Student: Which surface of the target, a bacterial toxin, does this 84-residue minibinder cover?

Target: MKPFHWNPTKNQQLITQRGLSFDEIVQAIAQGQLLDVIEHPNTEQYSHQKIFIVKIKDYVYLVPFVENESEIFLKTIIPSRKMKKKYLGG

Starting binder: MSANASALAGLSPRLLVSILAAMDDREADRYLDRLLRGVSARSRRRFYRRIRRMKASPSPAGQRRLARVLRELLVENRRRAAAQ

The predicted pose of the binder on its target:
Amino acid sequence: MKPFHWNPTKNQQLITQRGLSFDEIVQAIAQGQLLDVIEHPNTEQYSHQKIFIVKIKDYVYLVPFVENESEIFLKTIIPSRKMKKKYLGG
Amino acid sequence: MSANASALAGLSPRLLVSILAAMDDREADRYLDRLLRGVSARSRRRFYRRIRRMKASPSPAGQRRLARVLRELLVENRRRAAAQ
Repeated sequence: MKPFHWNPTKNQQLITQRGLSFDEIVQAIAQGQLLDVIEHPNTEQYSHQKIFIVKIKDYVYLVPFVENESEIFLKTIIPSRKMKKKYLGG
Repeated sequence: MSANASALAGLSPRLLVSILAAMDDREADRYLDRLLRGVSARSRRRFYRRIRRMKASPSPAGQRRLARVLRELLVENRRRAAAQ
């Protein structure tokens, strides 16, 4: 797995506002809680933008990210009731 | 309330529509208000209604059409920001 990176200021905002960090996302993925990866057929200009669908504590999160040859850069963490229903049954 | 607005800047319109479709309506509206604040309120409200219709009856073609509309709105938004 390529190393994960993120904006530290954004990580602190997520901790403060939602009680959830990018560290917890990485841990959940390592523990087999990655439910899906969303990507679209694309032009090369957008080819490395995708969304992790991740389970943490019976809830489901969208984690948009950008990937290059060396790393995965996590953009944010979005809780989703719709994706919880889709992947876990609601 | 704006935790996600700047973090999603630069993502493709196609991926943004997927994210918006997965968000609660209130969160999506708040995000779009920041993303498109240079676009008229009428154009934003029209787009919000189209998002809600797509969420009620999803299709790949509908998502692609919304992505194209969003791309156009983002171009308009940048033009207005550059003129200030």

Tutor: It covers a hydrophobic patch formed by the target's I51, L62, P64 and I78, bordered by polar residues such as R18, H40, Q49 and T76. The binder uses mainly its opening loop and first helix. Every structure and outcome here is a computational prediction, not an assay result.

Student: With the starting binder as the baseline, does changing its L to N at position 8 loosen its hold?

Tutor: Yes, the predicted hold is far weaker. The binder's L8 rests against the target's P64 and T76, while the mutant has no reliable placement. A polar amide probably makes a poor cover for that proline ring.

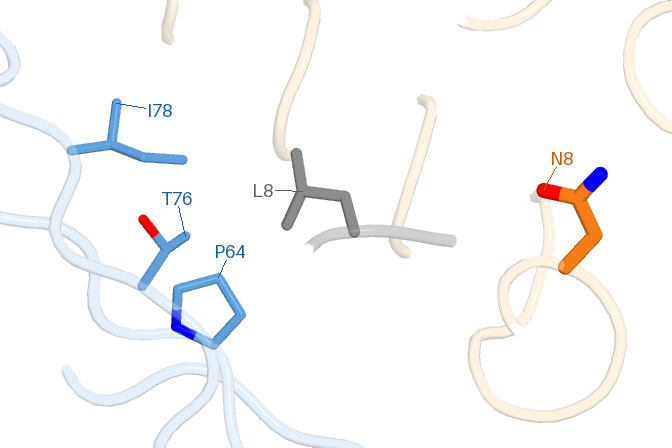
L to N at position 8 near target P64, T76 and I78, with the old side chain gray, the new one orange and target residues blue. In every panel, a dashed line is a polar contact in that particular model; the text follows the consensus of the predictions, so the two can differ.

Student: Do A to E at position 3, R to Q at 14 and L to M at 15 help or hurt?

Tutor: Together they hurt predicted binding. Binder position 3 trades a backbone hydrogen bond to target K10 for contact with Q17, and position 14 moves from target H40 to N42. The methionine keeps target Q49 but exchanges K50 and I51 for P64. The binder shifts, and despite new contacts elsewhere, its L8 leaves target P64 and T76. No single change can be blamed.

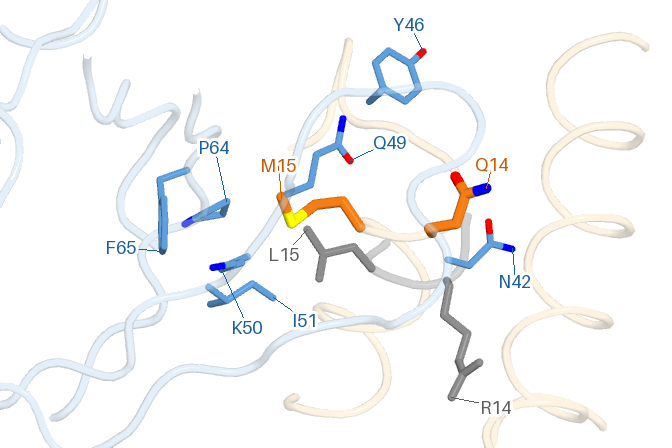
L to M at 15 and R to Q at 14, with target N42, Q49, I51 and P64.

Student: Do A to V at position 7, L to I at 15 and E to D at 27 hurt binding?

Tutor: Yes, severely in the prediction, which settles on no clear arrangement. In the baseline, A7 touches target K10 and T76, L15 meets target Q49, K50 and I51, and E27 forms a salt bridge with target R18. The shorter aspartate might fall short of that arginine, but the changes are not separated.

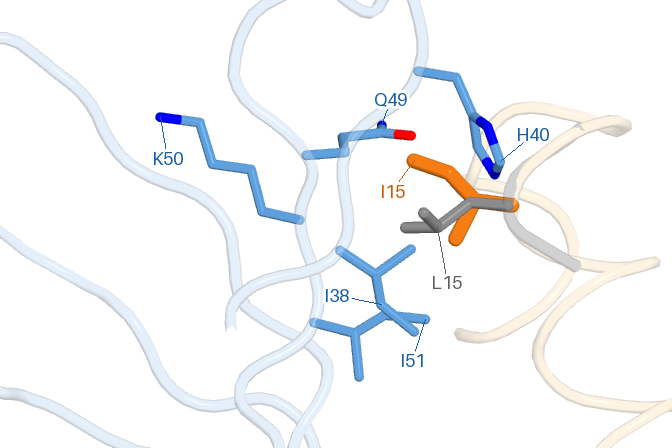
L to I at 15, with target Q49, K50 and I51.

Student: What does L to K at position 15, alone, do to complex formation?

Tutor: Complex formation is predicted to be strongly disfavoured, with no trustworthy bound structure. Lysine brings a positive charge to where leucine lies against target I51 and K50, and partly burying that charge is probably costly.

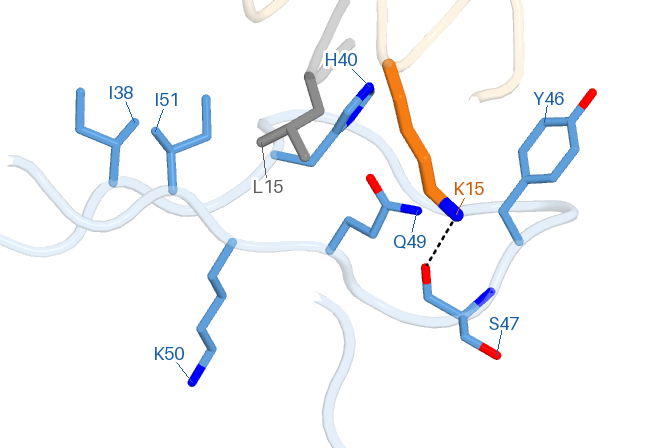
L to K at 15, with target Q49, K50 and I51.

Student: Does A to W at position 22 give better affinity than the baseline?

Tutor: No, predicted affinity is about equal, so alanine stays. Tryptophan keeps alanine's contacts with target L62 and M83 and the backbone hydrogen bond to S80, and also reaches I38 and K82. There seems to be room for the ring, but more contact need not bring a benefit.

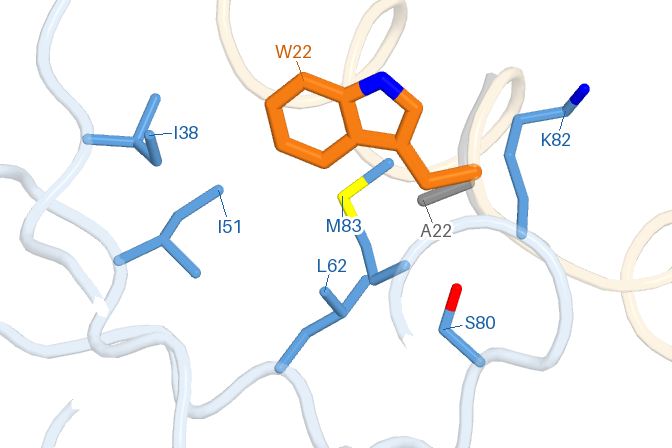
A to W at 22, with target I38, L62, K82 and M83.

Student: Do L to I at position 15, A to L at 21 and A to G at 22 weaken the hold?

Tutor: Yes, the modelled hold is greatly reduced, and the binder's placement becomes uncertain. Its A21 only grazes target K82 in the baseline. Glycine at 22 removes the methyl facing target L62 and M83 and may loosen the helix, though either accompanying change could be responsible.

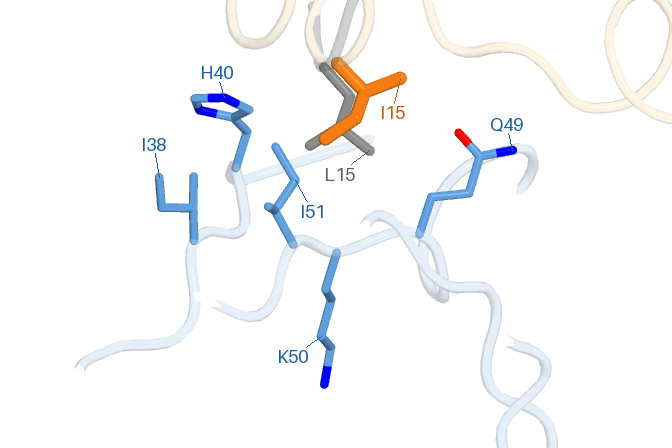
L to I at 15, with target I38, H40 and I51.

Student: Does S to Y at position 12 help or hurt?

Tutor: It hurts predicted binding badly, leaving no dependable complex. The binder's S12 touches target Y46 and makes a backbone hydrogen bond to Q49. Serine often caps the start of a helix, and a bulky ring may disturb that turn.

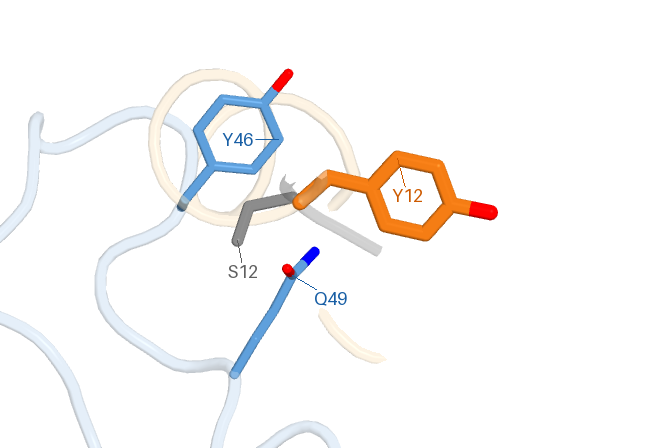
S to Y at 12, with target Y46 and Q49.

Student: Is D to S at position 24 harmful to binding?

Tutor: Yes, it is predicted to be very harmful, with no convincing docked form. The binder's D24 only brushes target R81, so direct contacts hardly explain this. Its charge may suit that basic region, or it may help start the binder's second helix.

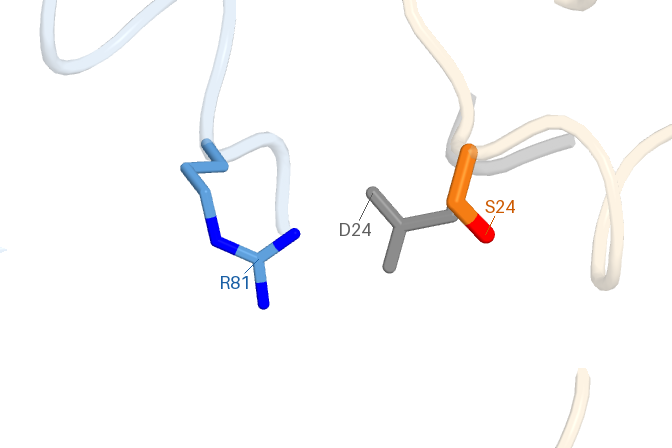
D to S at 24, with target R81.

Student: How does S to G at position 18 affect complex formation?

Tutor: The prediction strongly disfavours it, and the binding mode is unresolved. The binder's S18 hydrogen-bonds to target H40. Glycine has no hydroxyl and makes a helix more flexible, and either could matter.

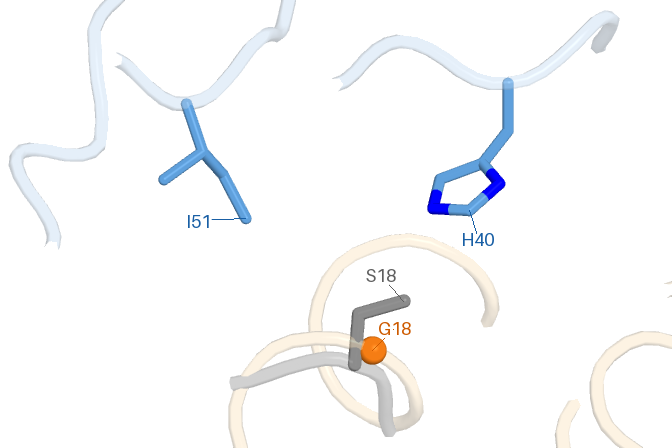
S to G at 18, with target H40 and I51.

Student: Do A to R at position 7, L to E at 15 and A to V at 22 improve on the baseline's affinity?

Tutor: No, predicted affinity is far poorer, and no clear complex emerges. Arginine puts a positive charge near target K10, and glutamate replaces a hydrophobic partner of target I51. Both are plausible costs, but neither can be separated from the valine.

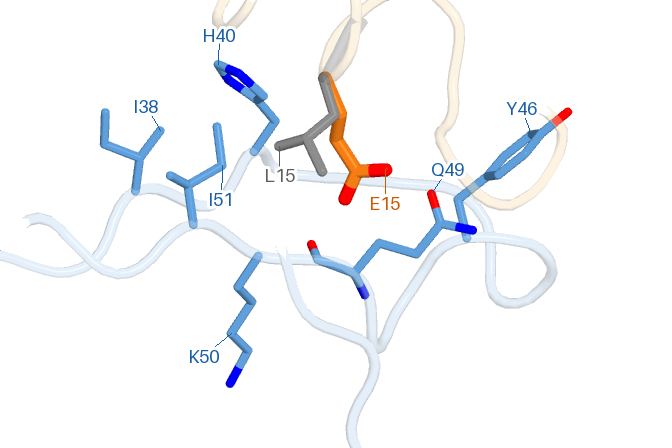
L to E at 15, with target Q49, K50 and I51.

Student: Do N to I at position 4, R to S at 14 and L to Y at 15 reduce the hold?

Tutor: Yes, the computed hold drops sharply, and the binder cannot be placed with confidence. Isoleucine cannot make the side-chain hydrogen bonds available to N4, which bonds to target T76. Serine offers target H40 less surface than arginine, and tyrosine may crowd target I51. Any of these could contribute.

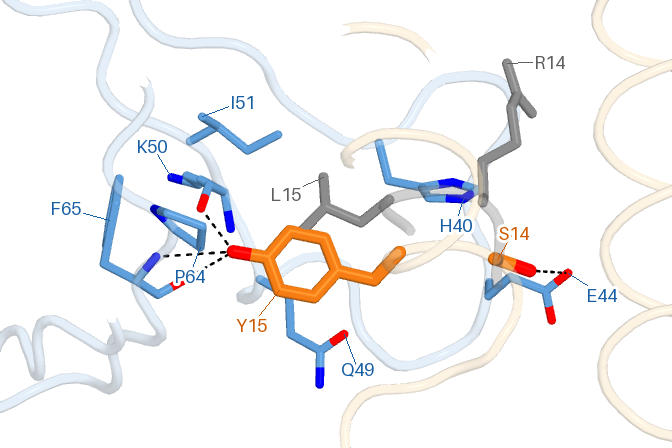
L to Y at 15 and R to S at 14, with target H40, Q49 and I51.

Student: Do L to V at position 15, I to L at 19 and A to D at 21 help or hurt?

Tutor: They help predicted binding, and this mutant becomes the baseline. Valine keeps target Q49 and I51 but gives up K50. Leucine at 19 retains target I51 and P64 and adds L62 and I78. Aspartate turns a glancing contact with target K82 into a salt bridge and a backbone hydrogen bond. The binder's D24 also settles against target R81 and bonds to the K82 backbone. Fuller hydrophobic coverage and charge pairing could both help, but the credit belongs to the set.

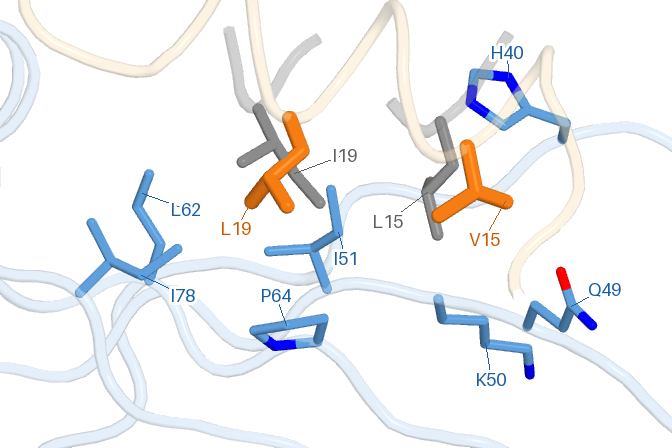
I to L at 19 and L to V at 15, with target Q49, I51, L62, P64 and I78.

Student: Does L to F at position 11 hurt binding?

Tutor: No, it is predicted to help, and it joins the baseline. Leucine touches only target Q49, whereas phenylalanine also reaches P64, F65, V66 and K75. The broad ring appears to fill a largely nonpolar space that leucine leaves open, and this gain comes from a single change.

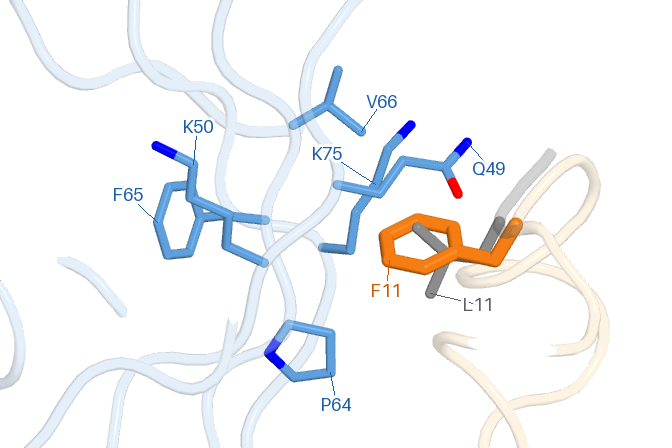
L to F at 11, with target Q49, P64, F65, V66 and K75.

Student: What do A to W at position 7, S to R at 18 and D to I at 21 mean for complex formation?

Tutor: It is predicted to be strongly disfavoured. Where alanine makes only faint contacts, tryptophan covers target P64, T76 and I78, but the binder's L8 loses P64 and its N4 loses the bond to T76. Arginine exchanges the bond to target H40 for contact with I38 and a bond to the E39 backbone. Isoleucine gives up the salt bridge to target K82. The new contacts apparently cannot repay those losses.

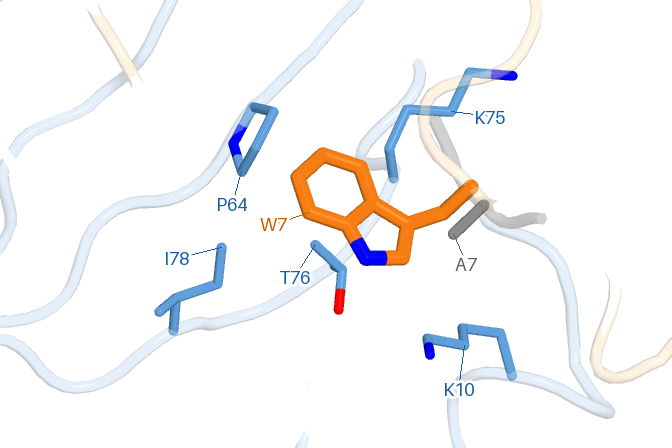
A to W at 7, with target P64, T76 and I78.

Student: Do M to L at position 1, A to S at 7 and L to F at 8 raise affinity above the baseline's?

Tutor: No, predicted affinity is poorer. Position 1 loses its contact with target R18, and position 7 stays marginal. Phenylalanine at 8 keeps target T76 but swaps P64 for I78. Leucine may fit this spot better, although the ring's effect is not isolated.

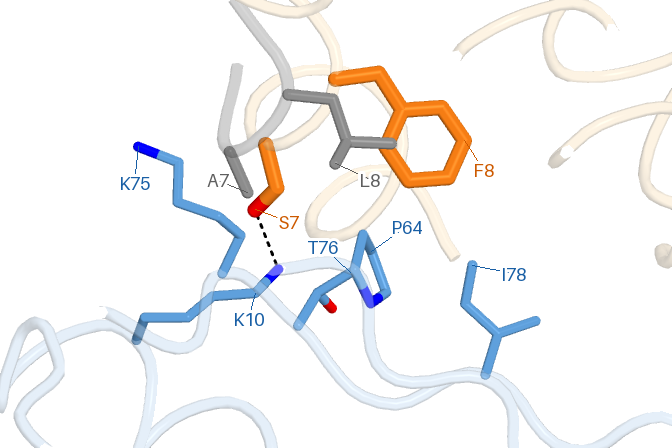
L to F at 8 and A to S at 7, with target K10, P64, T76 and I78.

Student: Does E to M at position 27 weaken the hold?

Tutor: Yes, the expected hold is much weaker, with no reliable bound arrangement. The binder's E27 pairs with target R18 and lies against I78. Methionine could supply nonpolar contact but no charge, which suggests the salt bridge matters.

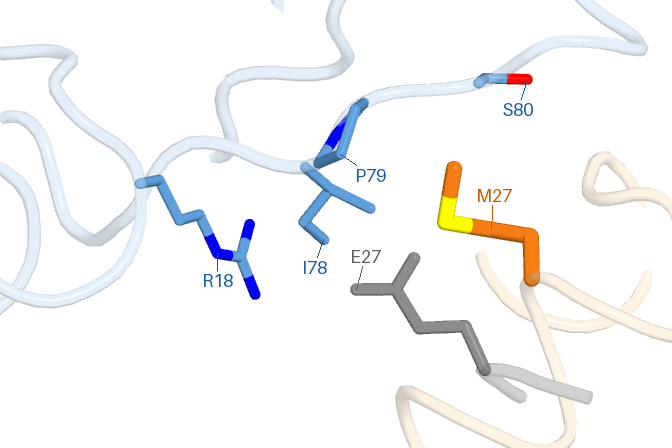
E to M at 27, with target R18 and I78.

Student: Does F to G at position 11 help or hurt?

Tutor: It hurts greatly in the prediction, and the docking becomes uncertain. Glycine removes the ring that spans target Q49, P64, F65, V66 and K75, and probably makes the loop floppier. That fits the earlier preference for phenylalanine over leucine.

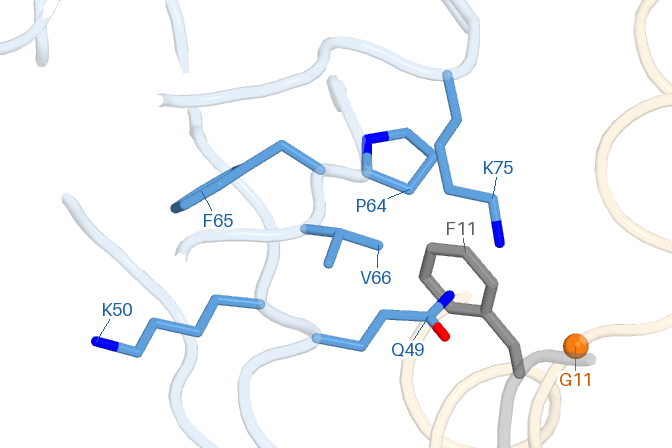
F to G at 11, with target P64, F65, V66 and K75.

Student: Do S to R at position 2, S to T at 12 and R to L at 14 hurt binding?

Tutor: Yes, predicted binding is far worse. Position 2 goes from no lasting contact to skimming target Q17. Threonine keeps the backbone bond to target Q49, leucine still meets H40, and the binder's V15 loses target I51. These modest differences do not fully explain so large a drop.

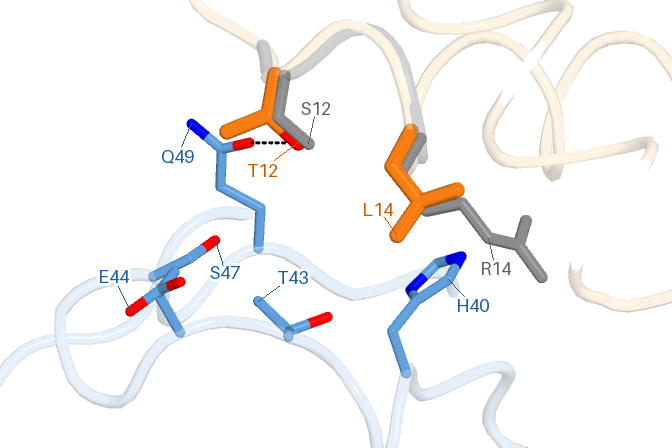
S to T at 12 and R to L at 14, with target H40 and Q49.

Student: Which design is best overall, and what does this target want?

Tutor: The best carries L to F at position 11, L to V at 15, I to L at 19 and A to D at 21. Its interface is confidently modelled, and it is predicted to bind far better than the start.

Final binder: MSANASALAGFSPRVLVSLLDAMDDREADRYLDRLLRGVSARSRRRFYRRIRRMKASPSPAGQRRLARVLRELLVENRRRAAAQ

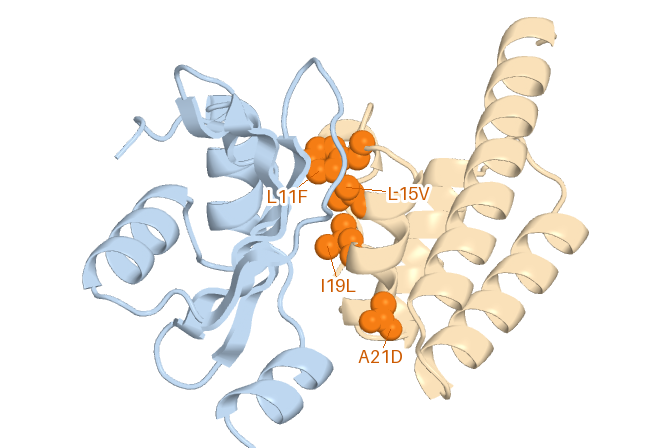
The final complex, with the target pale blue, the binder pale orange and side chains that differ from the start as orange spheres.

Tutor: The predictions favour a hydrophobic centre on the binder: L8 against target P64 and T76, an aromatic F11 reaching target F65 and V66, a compact V15 beside target I51, and L19 across target I51, L62, P64 and I78. Alanine suffices at 22, although tryptophan is tolerated.

At the edges, they favour acidic side chains, with the binder's D21 at target K82, D24 near target R81 and E27 at target R18. They also favour keeping the binder's S12 by target Q49 and its S18 bonded to target H40. The support for V15, L19 and D21 is only as a group.

The predictions argue against asparagine at binder position 8, lysine at 15, tyrosine at 12, glycine at 11 or 18, and removing the charge at 24 or 27. Added bulk looks useful where it fills open space and leaves the neighbouring contacts intact.